# Nanobody variants against a NosL family protein

The target is a NosL family protein from Pseudomonadota.

Target sequence: MLTRRRLLIGLGVASLISVTGCGRRDESDLSCSPSPIDSGHDCAVCGMFVSHHPGPKGQVCLRHNRGQLNFCSTRDLFAWLLQPEASAQVAAVYVHDMAKTDWASPSDSAFIDAKSAYFVVGHGRTGAMGATLAPFGQLADAEAFVAEHGGRVLSYSDIDLDTLQNL

Starting nanobody, numbered sequentially along its chain: EVQLVESGGGLVQPGRSLTLSCAASGFNASLLSTGWYRQAPGKQRELVAAILWGLTEYADSVKGRFTISRDNAKNSIYLQMNSLRPEDTALYYCARRDLFDASKASVWGQGTQVTVSS

Backbone model:
């Protein structure tokens, strides 16, 4: 299983490195990717250590190589995202796919693009700040979560102030 | 433009009550940690109370006497101050936590004076 893939990858990889937004350093956001949240990282909203709490986490990659912000809950993530000053500063948004990790201690390898995720709200599970949004990469996984824990499925763009106030 | 505007200060006798109001515009005050600070003459500014979601925080000197609350429809937060004491005399500010550094506030009102004296 090992040897055939090395040969093909070696020939094709050179062109895959130049994906979207080829190579411009003055174009902000070219190297956005999820990064691990370590035990010393603070939540951008509440100031608590992010990794010390259960439930899905959030991460924002800031434009112009200004780094990332980490969020102890998806509730805090969306509270931050809904601020009018935030939208101009955001290059990418990541959330844990809760089908790929456990609730008590989520793995950062489960980060996915939040804009493509499905979010369950009104469910019975709690995160770092109480009621929260449970993200999933696949609609079927979100629907399975609803069957077990209640709630309803929203897309990223459906999450607004009313959503957060009525969690 | 992001703004906070305080009101409700005044002169009151010890033991009486006041309610301070803070109207937010340009952002939603219920979504970020927003709170009340005060600065007495010759003192440093100190946190009085803060609210985020259902969580509240109070300075030890005001616990049991002051209550922070919010009205989402009016985009406002309030400080109910009961059993006022002369040492509560201060300029009271509403402030919002910074979006990029959660250890500090970055949006401040101009303040409302509370004077407690007989």
């Amino acid at each position: 299983m090992l040897t055939r893939r090395r040969l093909l990858i070696g020939l094709g990889v050179a062109s895959l490195i130049s994906v979207t937004g080829c190579g411009r350093r003055d174009e902000s956001d070219l190297s956005c990717s999820p990064s691990p949240i370590d035990s010393g990282h603070d939540c951008a909203v509440c100031g608590m250590f992010v990794s010390h709490h259960p439930g899905p986490k959030g991460q924002v990659c800031l434009r112009h190589n200004r780094g990332q912000l980490n969020f102890c809950s998806t509730r805090d993530l969306f509270a931050w995202l809904l601020q009018p000053e935030a939208s101009a500063q955001v290059a990418a948004v990541y959330v844990h796919d809760m089908a790929k990790t456990d609730w008590a201690s989520p793995s950062d390898s489960a980060f996915i693009d939040a804009k493509s995720a499905y979010f369950v709200v009104g469910h019975g599970r709690t995160g770092a700040m109480g009621a929260t949004l449970a993200p999933f990469g696949q609609l079927a996984d979100a629907e399975a979560f609803v069957a077990e824990h209640g709630g309803r499925v929203l897309s990223y763009s459906d999450i607004d102030l009313d959503t957060l106030q009525n969690l | 433009e992001v703004q906070l505007v305080e009101s409700g200060g005044g002169l009151v006798q010890p033991g009486r009550s006041l309610t301070l109001s803070c109207a937010a515009s340009g952002f939603n005050a219920s979504l970020l940690s927003t709170g009340w600070y005060r600065q007495a003459p010759g003192k440093q500014r100190e946190l009085v109370a803060a609210i985020l979601w259902g969580l509240t925080e109070y300075a030890d000197s005001v616990k049991g006497r002051f209550t922070i609350s919010r009205d989402n429809a009016k985009n406002s937060i309030y400080l109910q101050m009961n059993s006022l004491r002369p040492e509560d005399t201060a300029l009271y500010y509403c402030a919002r936590r910074d979006l990029f550094d959660a250890s500090k506030a970055s949006v401040w009102g101009q303040g409302t004076q509370v004077t407690v004296s007989s």

All structures and binding outcomes here are predictions from modeled complexes, not measurements.

## Trial 1

Briefly, what is Gly26Trp + Asn28Val predicted to do to binding?

Result: Impair it greatly. In the starting design, our first parent sequence, binder Gly26 grazes target Pro84 and binder Asn28 rests against target Leu161. The variant cannot be placed reliably on the target, so contacts cannot show which of these CDR1 edits is responsible.

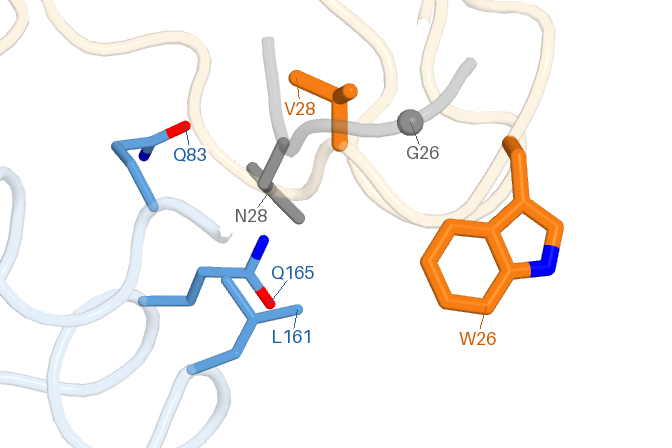
Gly26Trp + Asn28Val on the parent's pose, with old side chains gray, new ones orange, and target Gln83, Leu161 and Gln165 blue. Throughout, dashed lines are the polar contacts of just the one model drawn; only those that persist from model to model count as bonds in the text.

## Trial 2

Is predicted binding lower or higher after Asn28Ile + Leu99Pro?

Result: Much lower. Binder Leu99, in CDR3, lies against target Trp80, Gln83 and Glu85, and its backbone hydrogen-bonds to that tryptophan. Proline's rigid ring may distort this arrangement, but the variant has no dependable pose, and Asn28Ile could also contribute.

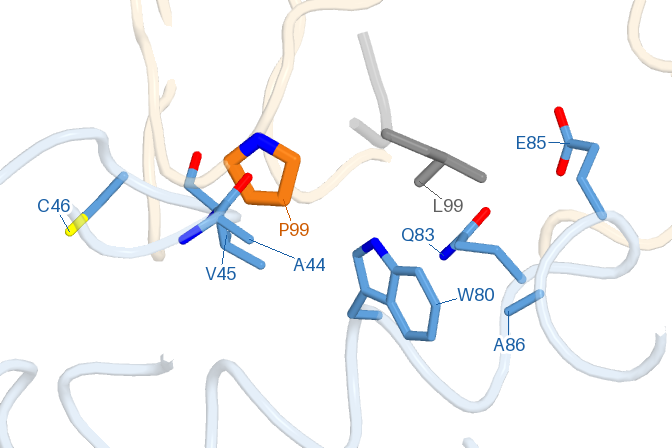
Leu99Pro on the parent's pose, near target Trp80, Gln83 and Glu85.

## Trial 3

With Leu52Glu + Ala102Pro, would the modeled complex be more or less stable?

Result: More stable, and this variant becomes the parent sequence. In CDR3, Pro102 keeps alanine's contact with target Ala44 and adds target Leu69. In CDR2, Glu52 retains target Met129 but gives up Val45 and Cys46, and brings a negative charge near the target's acidic Asp76.

The binder also shifts: its Asn28 trades target Leu161 for a backbone hydrogen bond to Gln83, and its Phe100 gains target Glu85 and Ala86. The added packing may outweigh the charge repulsion, though neither edit is tested alone.

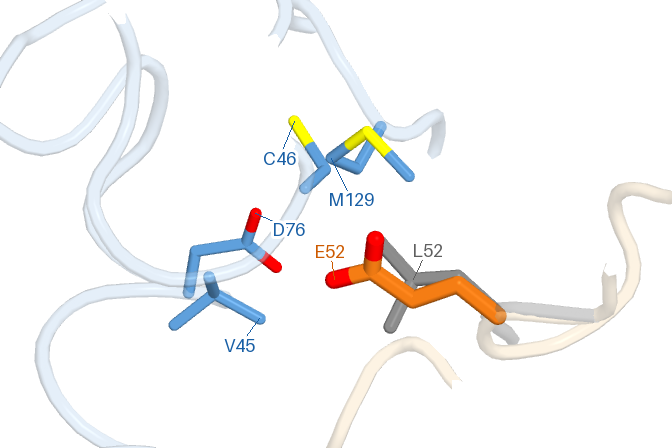
Leu52Glu, with the old binder on the new pose, near target Val45, Cys46, Asp76 and Met129.

## Trial 4

Does Leu55Val + Pro102Met affect predicted binding?

Result: It seems to: modeled binding weakens sharply. The shorter Val55 loses leucine's contact with target Met129, while binder Met102 meets target Gly47 instead of Ala44 and Leu69. The pose shifts, breaking hydrogen bonds from CDR1. Lost nonpolar packing at either position could be the cause.

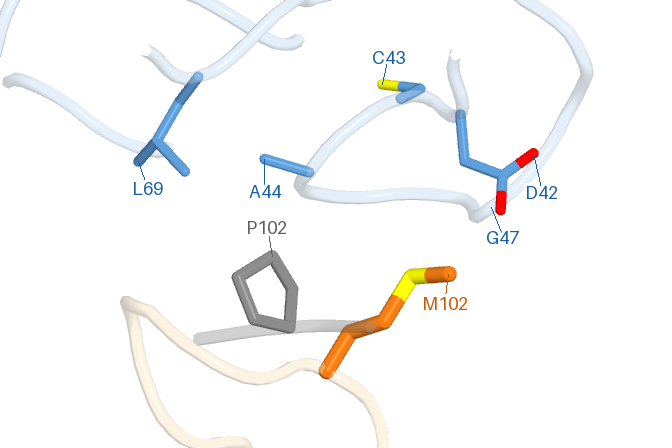
Pro102Met beside target Ala44, Gly47 and Leu69.

## Trial 5

Is Leu55Lys expected to make this a weaker binder?

Result: Yes, far weaker in the prediction. Lys55 finds no lasting partner, and as the binder moves, its positions 55 and 52 both lose target Met129. This single edit suggests that the methionine favors a nonpolar neighbor at position 55 over a charged one.

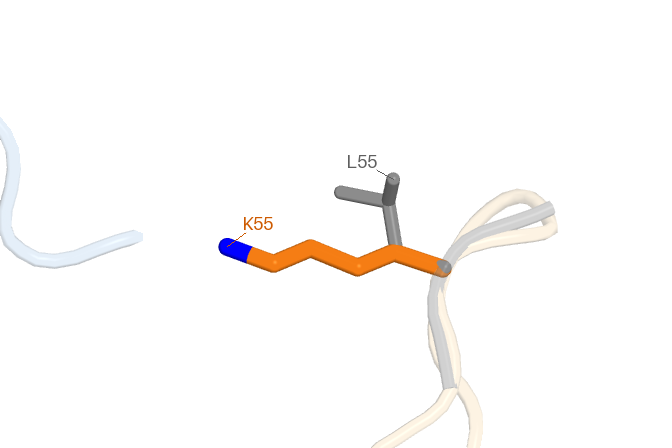
Leu55Lys, with the old binder on the new pose and no target residue close enough to draw.

## Trial 6

Is Ser30Arg + Thr34Leu likely to harm computed binding?

Result: Yes, severely. Binder Ser30 hydrogen-bonds to target Gln165, whereas binder Thr34 has no regular contact with the target. The larger replacements might crowd the interface or reshape CDR1, but there is no trustworthy model of this complex to confirm either idea.

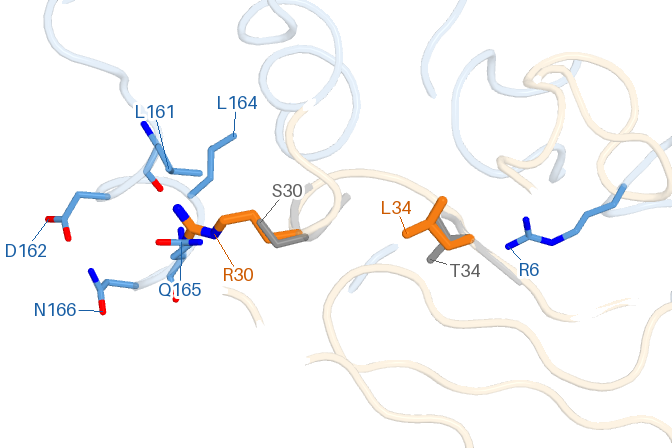
Ser30Arg + Thr34Leu on the parent's pose, near target Arg6, Leu161, Leu164 and Gln165.

## Trial 7

In short, what is the predicted effect of Ala59Leu on binding?

Result: It impairs it. Neither side chain at this CDR2 position steadily touches the target. The binder repositions, with its Trp53 losing target Leu164 and its Phe100 losing target Glu85, while other contacts form. The contacts give no direct explanation.

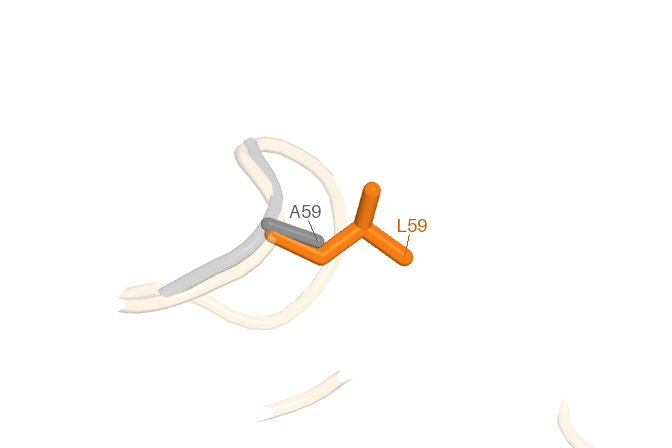
Ala59Leu, with the old binder on the new pose and no target residue in drawing range.

## Trial 8

Does Leu31Tyr + Phe100Val leave predicted binding lower or higher?

Result: Far lower. Binder Tyr31 keeps target Ala79 and Leu161 but loses Leu164. Binder Val100 keeps target Leu62 and Gln89 but loses Trp80, Glu85 and Ala86. Tyrosine may fit the nonpolar helical patch poorly, and valine lacks phenylalanine's reach, but their effects cannot be separated.

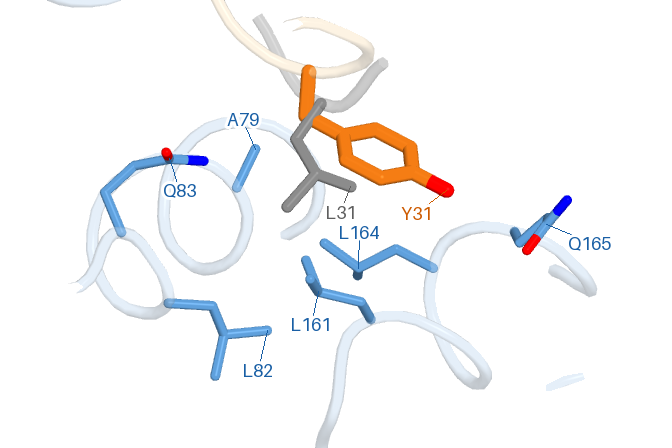
Leu31Tyr among target Ala79, Leu82, Leu161 and Leu164.

## Trial 9

If Phe27Tyr goes into the binder, is the modeled complex more or less stable?

Result: Much less stable. Binder Phe27 only brushes target Gln83 and Pro84, and tyrosine adds a glancing contact with Glu85. The pose changes, however, and binder Val2 and Phe100 both lose target Glu85. The added hydroxyl may disturb how CDR1 sits, since its direct contacts hardly explain so large an effect.

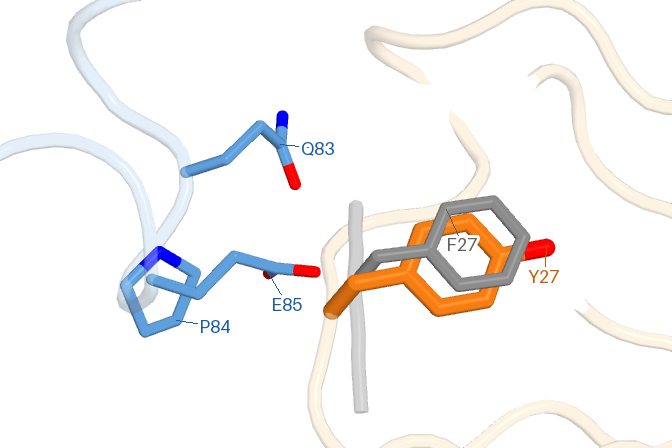
Phe27Tyr beside target Gln83, Pro84 and Glu85.

## Trial 10

Does Gly26Tyr + Glu52Tyr change predicted binding?

Result: It doesn't appear to, and the parent sequence stays. Binder Tyr26 skims target Pro84, as glycine does. Binder Tyr52 replaces the charge repulsion at target Asp76 with a hydrogen bond and adds contacts with target Leu7, Val45 and Cys46.

In the shifted pose, however, binder Trp53 loses its own hydrogen bond to target Asp76, and binder Leu31 loses target Leu164. Gains and losses plausibly cancel.

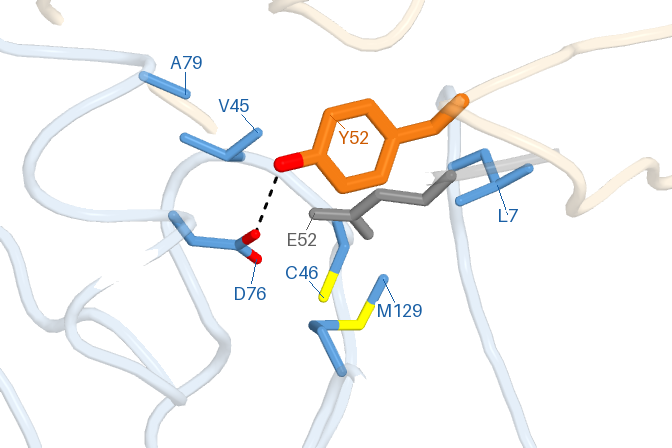
Glu52Tyr among target Leu7, Val45, Cys46, Asp76 and Met129.

## Trial 11

Is Leu32Tyr + Leu99Tyr predicted to make the binder weaker?

Result: Yes, by a wide margin. Binder Leu32 nestles against target Val45 and Gln83, and binder Leu99 against target Trp80, Gln83 and Glu85. These spaces may be too tight for tyrosine rings, although the variant yields no credible pose to inspect.

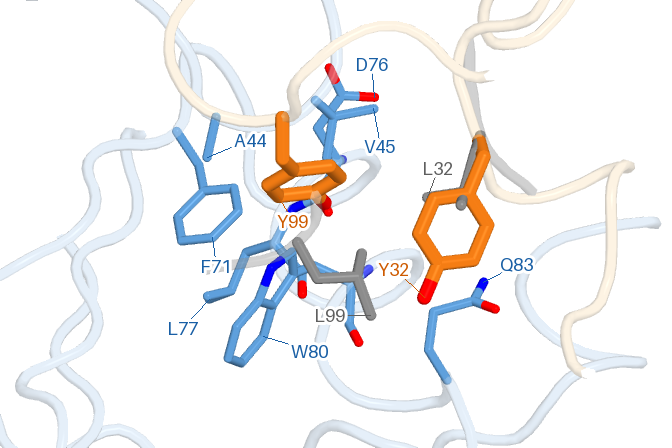
Leu32Tyr + Leu99Tyr on the parent's pose, near target Val45, Trp80 and Gln83.

## Trial 12

Is Glu52His + Leu55Met likely to hurt modeled binding?

Result: No, it likely helps, and both edits enter the parent sequence. Binder His52 hydrogen-bonds to target Asp76, removing the pairing of like charges. Binder Met55 preserves the contact with target Met129 and also reaches Arg5, while binder Pro102 loses target Leu69.

Unlike the Tyr52 variant, this one keeps the bond from binder Trp53 to target Asp76. That may explain the difference, though the credit belongs to the edits as a pair.

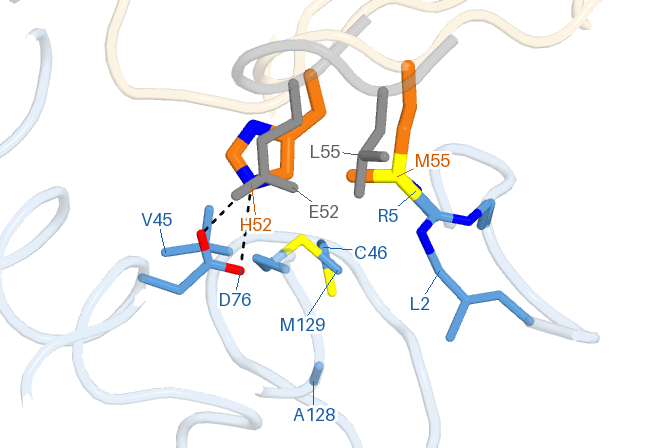
Glu52His + Leu55Met near target Arg5, Asp76 and Met129.

## Trial 13

Briefly, how should Gly26Ala + Asn28Asp affect computed binding?

Result: It impairs it badly. Binder Gly26 lightly touches target Pro84 and Glu85, and the backbone of binder Asn28 hydrogen-bonds to target Gln83. Reduced flexibility or the new negative charge might unsettle this loop, but the variant's placement is too uncertain to tell.

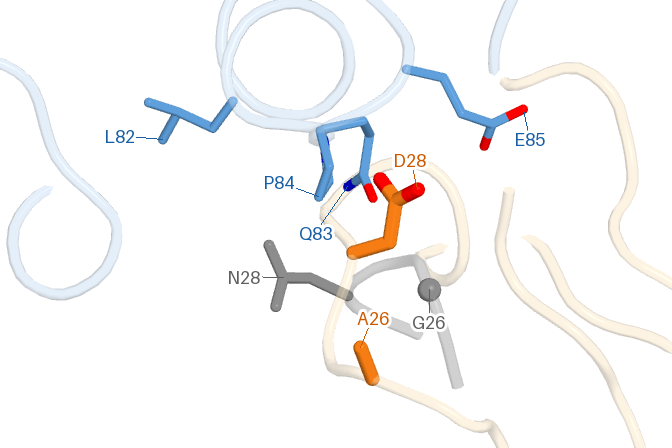
Gly26Ala + Asn28Asp on the parent's pose, beside target Leu82, Gln83, Pro84 and Glu85.

## Trial 14

Is binding expected to be lower or higher after Asn28Ile + Thr34Arg?

Result: Far lower. Branched isoleucine might disturb the backbone bond from binder Asn28 to target Gln83, while binder Arg34 adds bulk and charge at a position with no steady target partner. No reliable complex emerges. Every Asn28 replacement so far fares poorly, but each comes with another edit.

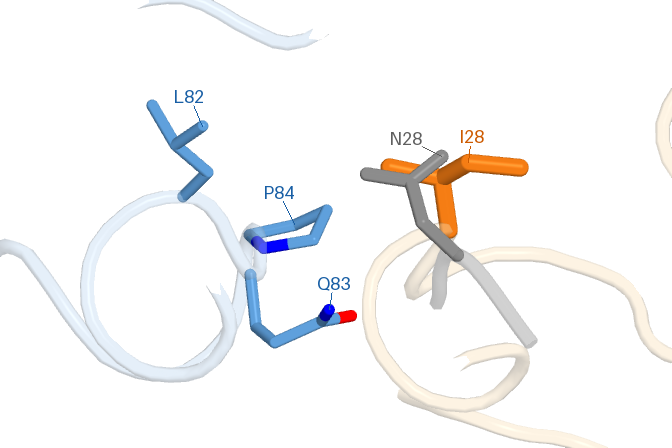
Asn28Ile on the parent's pose, beside target Leu82, Gln83 and Pro84.

## Trial 15

Would Lys104Gly make the predicted complex more or less stable?

Result: More stable, and the edit is kept. Binder Lys104 touches target Ser15, whereas glycine makes no lasting contact. As the pose shifts, binder Arg97 gains a hydrogen bond to the backbone of target Ala44, and binder Ser30 loses its bond to target Gln165. Glycine may act indirectly, letting CDR3 settle against the target's loop.

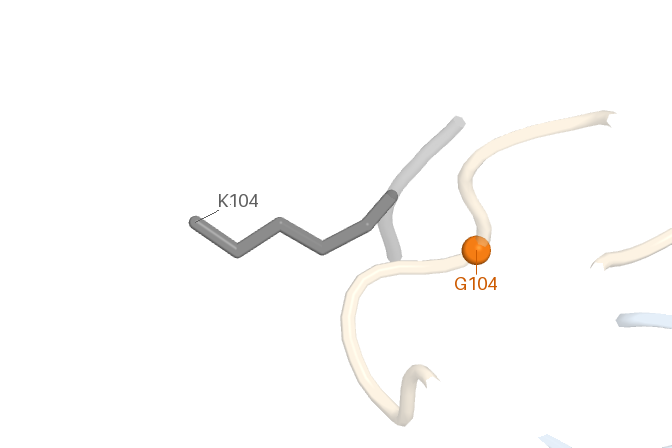
Lys104Gly, with the old binder on the new pose and no target residue near enough to show.

## The highest-ranked design

The best design carries Leu52His + Leu55Met + Ala102Pro + Lys104Gly and is predicted to bind far better than the start, with a confidently modeled interface.

Final sequence: EVQLVESGGGLVQPGRSLTLSCAASGFNASLLSTGWYRQAPGKQRELVAAIHWGMTEYADSVKGRFTISRDNAKNSIYLQMNSLRPEDTALYYCARRDLFDPSGASVWGQGTQVTVSS

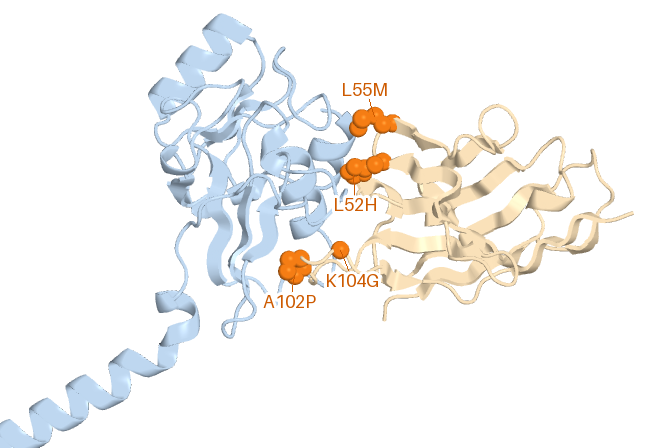
The final complex, with the target pale blue, the binder pale orange and side chains that differ from the start as orange spheres.

## What this target wants from a binder

In CDR1, the predictions favor leucines at 31, against target Ala79, Leu161 and Leu164, and at 32, against target Val45 and Gln83. They also favor keeping binder Phe27 and Asn28.

In CDR2, they favor a compact hydrogen-bonding partner for target Asp76 at position 52, such as histidine, and a nonpolar leucine or methionine at 55 for target Met129. Binder Trp53, never varied, engages both target residues.

In CDR3, they favor Leu99 and aromatic Phe100 against target Trp80, proline at 102 beside target Leu69, and glycine at 104. The unvaried binder Arg96 and Arg97 supply, respectively, a salt bridge to target Glu85 and hydrogen bonds to the backbone of target Cys43 and Ala44.

The predictions disfavor binder Lys55, Tyr27 and Leu59, each tested alone, so even positions with little target contact deserve care. Paired edits warn, less conclusively, against enlarging binder positions 30, 31, 32 or 34, replacing Asn28 or Leu99, shortening the side chains at 55 or 100, or placing methionine at 102.